The target was bacterial holo-[acyl-carrier-protein] synthase.

Target sequence: MPNSFMILGIGIDLIETARVAEKLGRSPGLRAKVFSPAEIAYCERMADPAQHFAGRFAAKEALLKALGFGLNGYLDLCDATVENNELGAPFFNFAGELKNIVAERGVARIHLSITHIQLAASAVVILEG

Starting minibinder sequence: GVPPYILEKYAIFFAIMFAFEGYDGDEEYDEGETEDERFEREARESAREFYEEYFPEYADNEEDFEYFARVALDALQ

Predicted structure:
């Protein structure tokens, strides 16, 4: 039987690592609005936390772009937790209202990839339904 | 008007976007304006644009906008 699917959205983001590190260091309250406690704990255990914070921020920005964010699509960024599977590949784990919003949009699968170099991180998100 | 908790959520979202992507410190200052004054002015101007885009049916509600802007500017401090 033929398989069929639709790409419902695609988003990409690129951000400077130093910019993220600076803003998180100067505004601790914003950190908790962007990242879940699990993400903060994970990034802080890494040898270079700034790269991992930047990658996760880029992932959330890419998700917003893929959703085509509007008034009804407000996203609480800390509810879109980036986690890593057994092979180290990143994926989203959704909480709160975001879980329902994603399902109601008809999204069946979400693809996430994150990469970084010393100076920058980037992420791509593809929504499939 | 817009429920206050909705205004707060969008104000925080705006503040994050402005802090990380919206403010470009390379532009010329107005004469006599400090960097902090320029930052606040640009944040408030951008907050108005964001507010009107996301709440177009309430664009003329100054009380709601002032609450939105206060939450956003507090988060940026």
């Amino acid at each position: 039987m033929p398989n069929s699917f639709m790409i419902l959205g695609i988003g990409i983001d690129l951000i400077e690592t130093a910019r993220v590190a600076e803003k998180l260091g100067r505004s601790p309250g914003l950190r908790a609005k962007v990242f879940s406690p699990a993400e903060i704990a994970y990034c802080e255990r890494m040898a270079d936390p700034a790269q991992h914070f930047a990658g996760r921020f880029a992932a959330k920005e890419a998700l917003l772009k893929a959703l085509g964010f509007g008034l009804n699509g407000y996203l609480d960024l800390c509810d879109a937790t980036v986690e890593n599977n057994e092979l180290g590949a990143p994926f989203f784990n959704f909480a709160g209202e975001l879980k329902n919003i994603v399902a109601e949009r008809g999204v069946a699968r979400i693809h996430l990839s994150i990469t970084h170099i010393q100076l920058a991180a980037s992420a791509v998100v593809i929504l499939e339904g | 008007g817009v429920p206050p908790y909705i205004l707060e959520k969008y104000a925080i979202f705006f503040a994050i976007m402005f802090a990380f992507e919206g403010y470009d410190g390379d532009e010329e200052y107005d004469e006599g304006e400090t960097e902090d004054e320029r930052f606040e002015r640009e944040a408030r101007e951008s907050a108005r644009e964001f507010y009107e885009e996301y709440f177009p049916e309430y664009a003329d509600n100054e009380e709601d906008f002032e609450y939105f802007a206060r939450v956003a500017l507090d988060a940026l401090q």

All structures and outcomes here were predicted by computation, and none was checked by experiment.

Within the binder, changing F to Y at position 20 and Y to G at position 23 decreased predicted affinity, so the starting design remained the parent, the best design so far. On the binder's first helix, F20 had nestled among target V20, K23, L24 and F57, while loop residue Y23 only grazed target R19. The variant could not be placed reliably on the target. An added hydroxyl may have suited that largely nonpolar pocket poorly, or glycine may have loosened the loop.

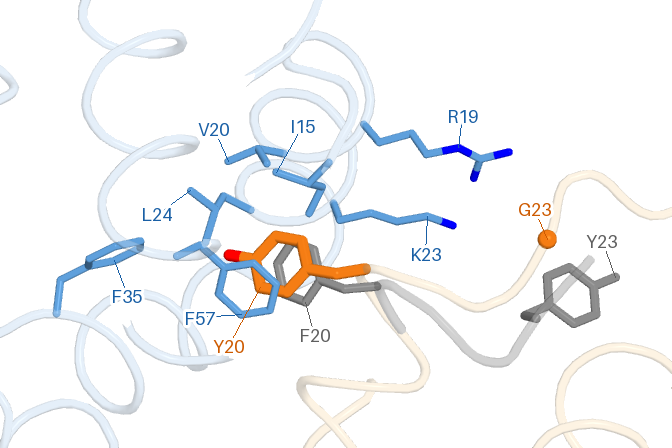
F to Y at position 20 and Y to G at position 23, with old side chains gray, new ones orange, and target residues including R19, V20, K23, L24 and F57 blue. Each close-up shows one of several predicted models, with close polar atoms joined by dashes; a bond that most other predictions lack is treated as absent in the text.

Against the target, the form with I to H at position 12 and E to D at position 21 was predicted to perform on a par with the parent, and was not kept. Binder H12 lay against target K33, as isoleucine had. Binder D21 still held a negative charge near target E61, so any repulsion there probably persisted.

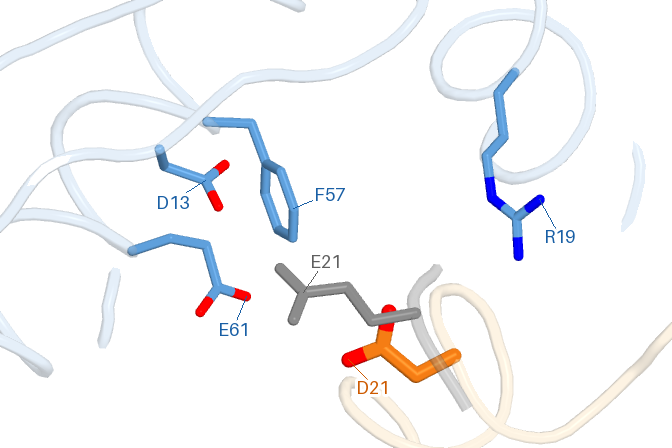
E to D at position 21, with target D13, R19, F57 and E61.

For the variant with Y to N at position 54, the modelled interface bound far better, and this became the parent. The tyrosine, on the binder's second helix, had leaned on target L71, whereas asparagine made only light contact with target N72 and G73. A small polar side chain may have fitted this target loop more comfortably than a bulky ring, although the contacts alone did not explain so large a gain.

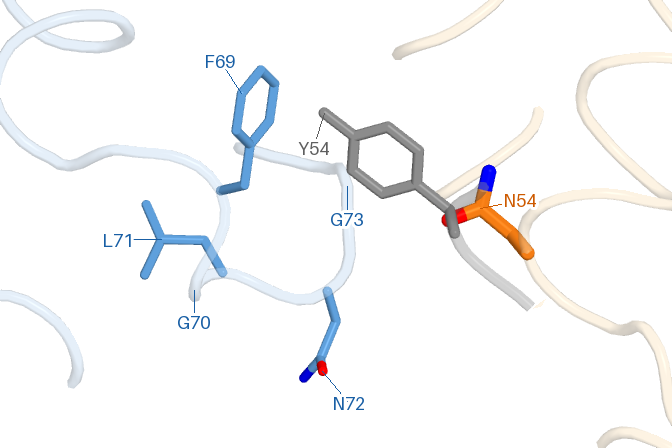
Y to N at position 54, with target L71, N72 and G73.

Bearing I to M at position 12 and A to M at position 15, the binder was predicted to bind far less strongly, and the parent stood. Binder M12 still met target K33, but M15 found no lasting partner where alanine had brushed target L30. Binder F39 also lost its packing against target R26, suggesting that the longer side chains had shifted the fit.

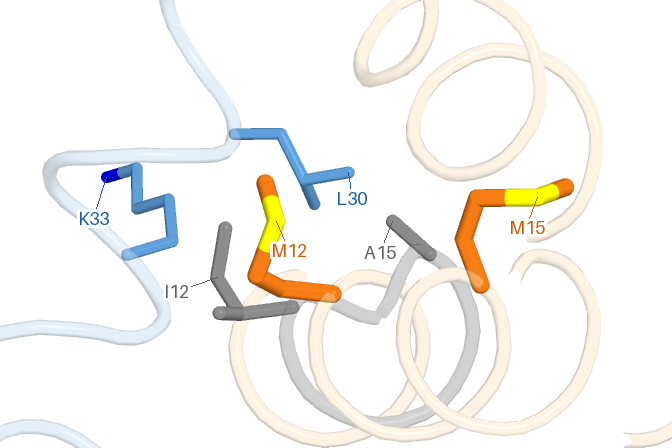
I to M at position 12 and A to M at position 15, with target L30 and K33.

The variant with E to D at position 35, L to N at position 76 and Q to S at position 77 looked like a far worse binder than the parent in the prediction, and was dropped. Local contacts offered little explanation: binder D35 still skimmed target R26, N76 kept a backbone hydrogen bond with target S27, and S77 stayed peripheral. Farther away, however, binder Y10 and F13 both lost their packing against target Y74.

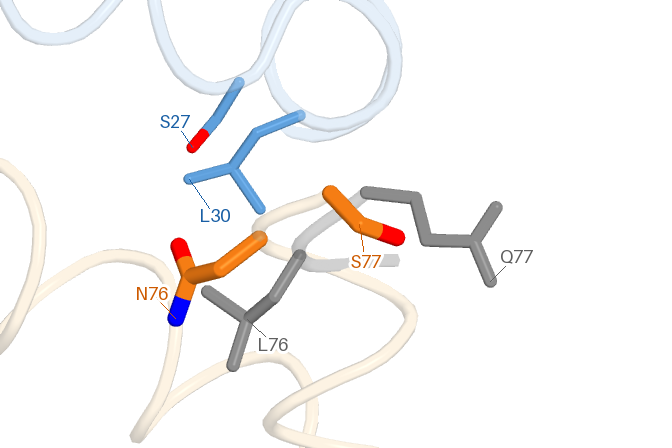
L to N at position 76 and Q to S at position 77, with target S27 and L30.

With A to V at position 75, binding was expected to stay level with the parent, which was retained. Valine reached from the binder's third helix to target K33, and binder I16 and A19 gained contact with target L30. This extra packing was evidently not enough by itself.

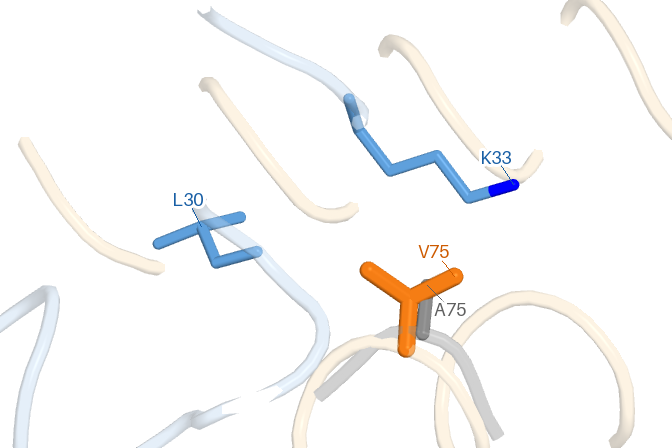
A to V at position 75, with target L30 and K33.

Within the binder, changing Y to K at position 10, M to F at position 17 and D to E at position 74 lowered predicted affinity, and none was kept. Binder Y10 had covered target G73 and Y74, but lysine retained only the latter. Binder F17 lost methionine's contact with target L64, which binder F13 also released, while binder position 74 stayed off the interface. Thinner packing along the first helix was the likely cost.

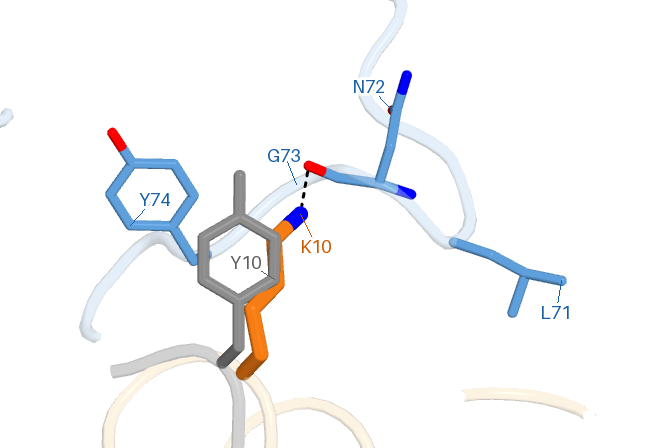
Y to K at position 10, with target L71, N72, G73 and Y74.

Against the target, the form with E to P at position 21 was computed to perform far worse than the parent, and was discarded. Proline removed the negative charge beside target E61 but offered only a glancing contact with target I15. Because it restricts the backbone and lacks an amide hydrogen, it may have distorted the helix next to binder F20.

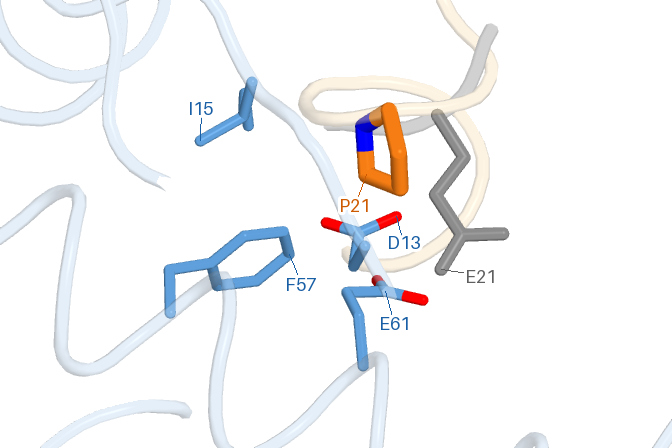
E to P at position 21, with the old binder overlaid on the new pose beside target D13, I15, F57 and E61.

For the variant with Y to N at position 10 and F to D at position 39, the modelled interface bound worse, leaving the parent in place. Binder N10 kept target G73, but both it and binder F13 lost target Y74. Binder D39 exchanged the ring's packing against target R26 for a salt bridge, while binder D36 lost its own bridge to that arginine. Either missing aromatic ring could have been responsible.

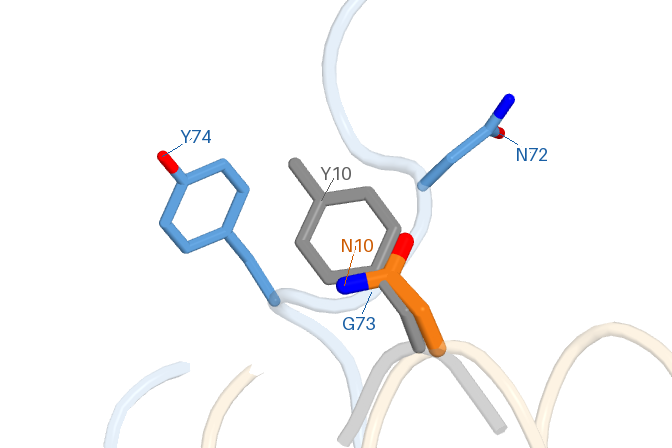
Y to N at position 10, with target N72, G73 and Y74.

Bearing Y to M at position 10, A to I at position 15 and I to Y at position 16, the binder was expected to bind far less strongly, and was set aside. No dependable arrangement of the complex emerged. In the parent, I16 had fitted against target K33, V34 and L77, so tyrosine might have crowded that site, though the other two replacements could also have contributed.

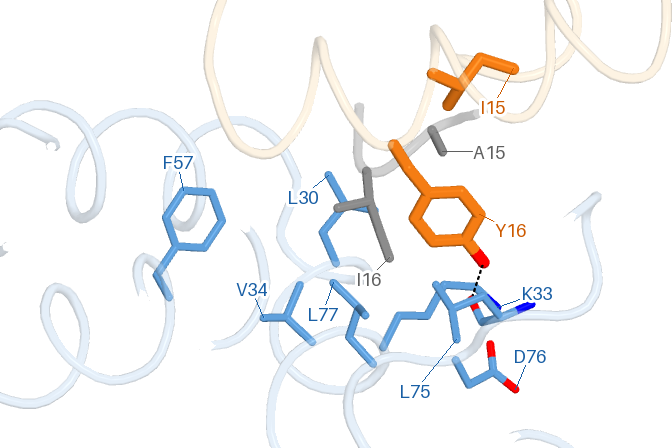
I to Y at position 16 and A to I at position 15, with target L30, K33, V34 and L77.

The variant with E to Y at position 21, F to Y at position 50 and E to S at position 53 looked like a better binder in the prediction, and became the parent. Binder Y21 rested against target E61, replacing a likely repulsion with packing. Binder Y50, with its added hydroxyl, hydrogen-bonded to the backbone of target G73, while S53 had no consistent contact. Both tyrosines offered plausible gains, but neither was introduced alone.

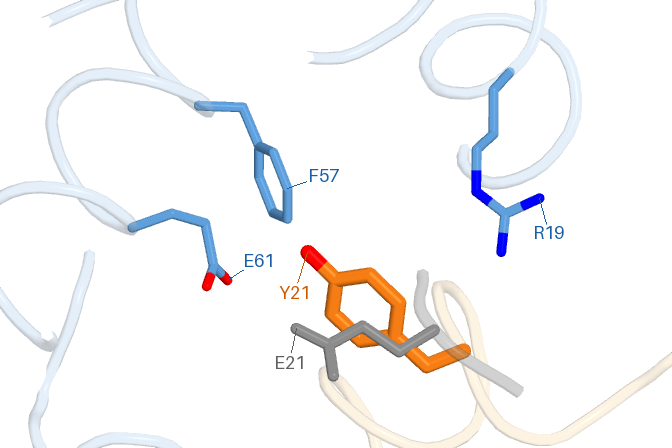
E to Y at position 21, with target R19, F57 and E61.

With F to E at position 39, binding was expected to decrease relative to the parent, so phenylalanine stayed. Glutamate formed a salt bridge with target R26, where the ring had previously packed. This single replacement suggested that covering the arginine was worth more than pairing with its charge, perhaps because charged groups pay a price for shedding water.

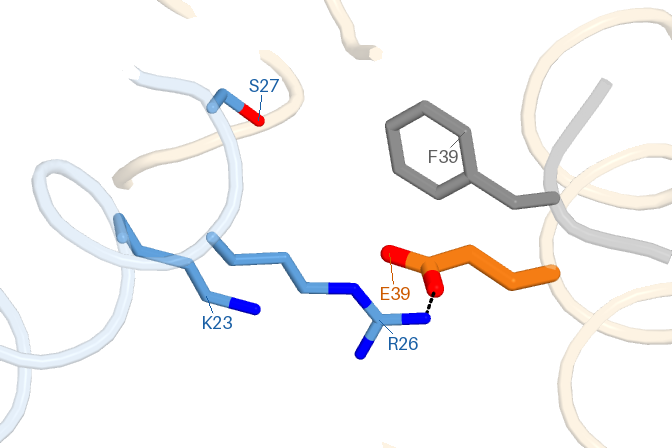
F to E at position 39, with target K23, R26 and S27.

Within the binder, changing I to R at position 16, D to E at position 36 and N to Q at position 54 reduced predicted affinity, and the parent was unchanged. Binder R16 formed a salt bridge with target E61, but lay among nonpolar target V34, F57 and L77, probably a costly setting for a charge. Binder E36 lost a faint contact with target R26, and Q54 settled against target L71, as the original tyrosine had.

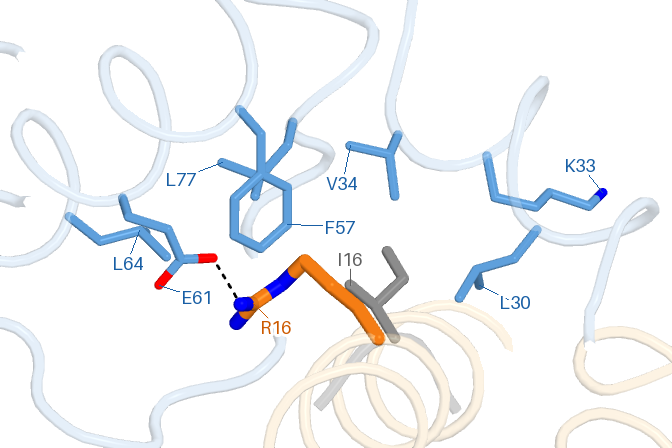
I to R at position 16, with target V34, F57, E61 and L77.

Against the target, the form with M to I at position 17, A to L at position 19 and Y to F at position 50 was predicted to perform worse than the parent, and was not adopted. Binder I17 remained marginal, while L19 pressed more fully against target K23, S27 and L30. Binder F50 met target L71 but gave up the hydrogen bond to target G73, a loss that may have outweighed the new packing.

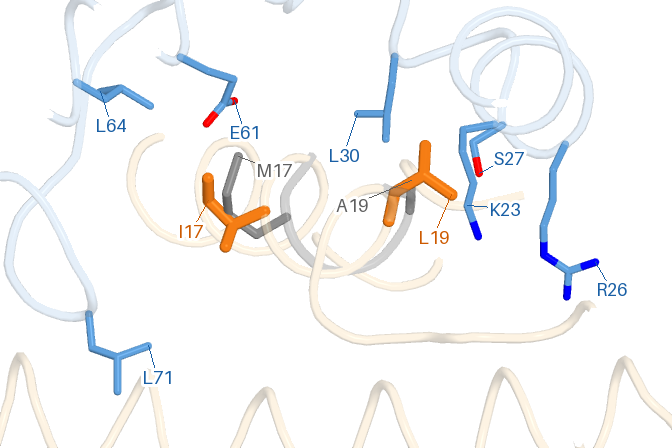
A to L at position 19 and M to I at position 17, with target K23, S27, L30, E61 and L64.

For the variant with A to V at position 75 and L to Q at position 76, the modelled interface bound better, and both replacements were carried forward. Binder V75 sat against target L30 and K33. Where leucine had made a backbone hydrogen bond with target S27, binder Q76 hydrogen-bonded to that serine, packed against it and target L30, and made a backbone-to-backbone hydrogen bond with target G29. Since valine alone had been neutral in an earlier parent, the gain probably came from glutamine or from the pair together.

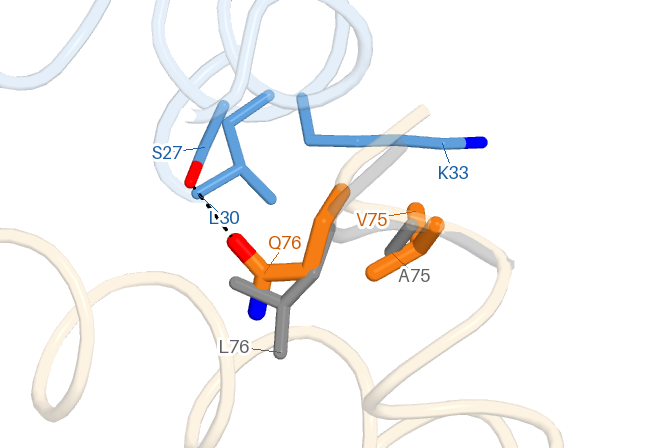
L to Q at position 76 and A to V at position 75, with target S27, L30 and K33.

Bearing Y to Q at position 23, F to D at position 39 and Q to N at position 77, the binder was predicted to bind far less strongly, and the parent held. Binder Q23 lost the backbone hydrogen bond with target K23, and D39 did not engage target R26. Binder N77 stayed at the fringe, while V75 slipped off target K33. Several weakened sites probably added up.

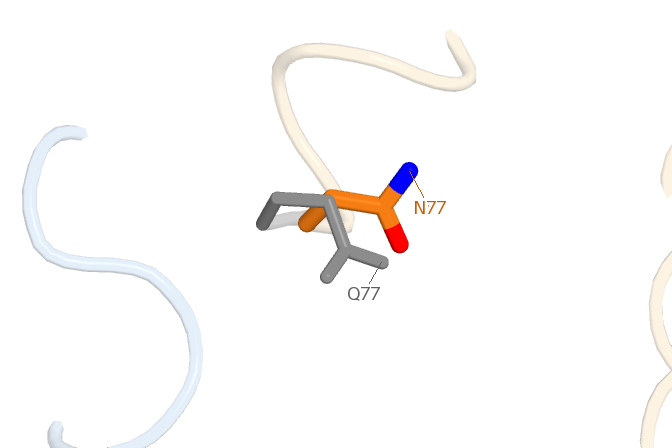
Q to N at position 77, with the old binder overlaid on the new pose and no target residue near enough to draw.

The variant with A to R at position 15 and E to W at position 35 looked like a far worse binder than the parent in the prediction, and was rejected. Neither large side chain found a stable partner, whereas their predecessors had lightly touched target L30 and R26, respectively. Hydrogen bonds from binder Y21 to target E61 and from binder Y23 to target K23 also disappeared, suggesting that the added bulk disturbed the fit.

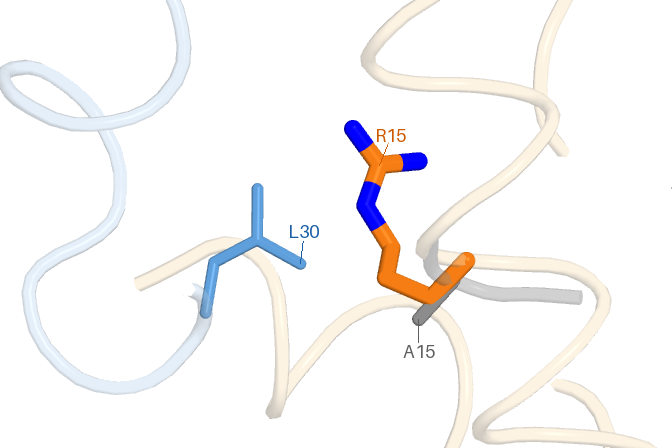
A to R at position 15, with target L30.

The best design overall combined E to Y at position 21, F to Y at position 50, E to S at position 53, Y to N at position 54, A to V at position 75 and L to Q at position 76. It was predicted to bind far better than the start, with a confidently modelled interface.

Final sequence: GVPPYILEKYAIFFAIMFAFYGYDGDEEYDEGETEDERFEREARESAREYYESNFPEYADNEEDFEYFARVALDVQQ

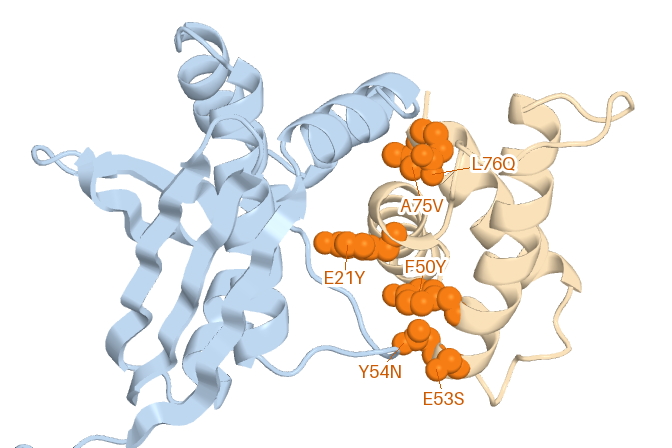
The whole final complex, with the target pale blue, the binder pale orange, and side chains differing from the start as orange spheres.

Taken together, the predictions favored a hydrophobic face on the binder's first helix: F13 against target L64, Y74, L75 and L77, I16 against target K33, V34 and L77, and F20 against target V20, K23, L24 and F57. Beside it, binder K9 paired with target D76, and binder I12 met target K33. Aromatic rings were preferred at binder positions 10, 21 and 39, facing target Y74, E61 and R26, respectively.

Along the target's loops, the predictions favored neutral side chains able to hydrogen-bond. In the final complex, binder Y50, S53 and N54 bonded to the target stretch from L71 to G73, while binder Q76, next to nonpolar V75, held target S27 and G29. The clearest things to avoid in the binder were proline at position 21, an acid at 39 and tyrosine at 54. Less certainly, because those replacements came in groups, the predictions also argued against an acid at 21, larger residues at 15 or 16, and removing the tyrosines at 10, 23 or 50.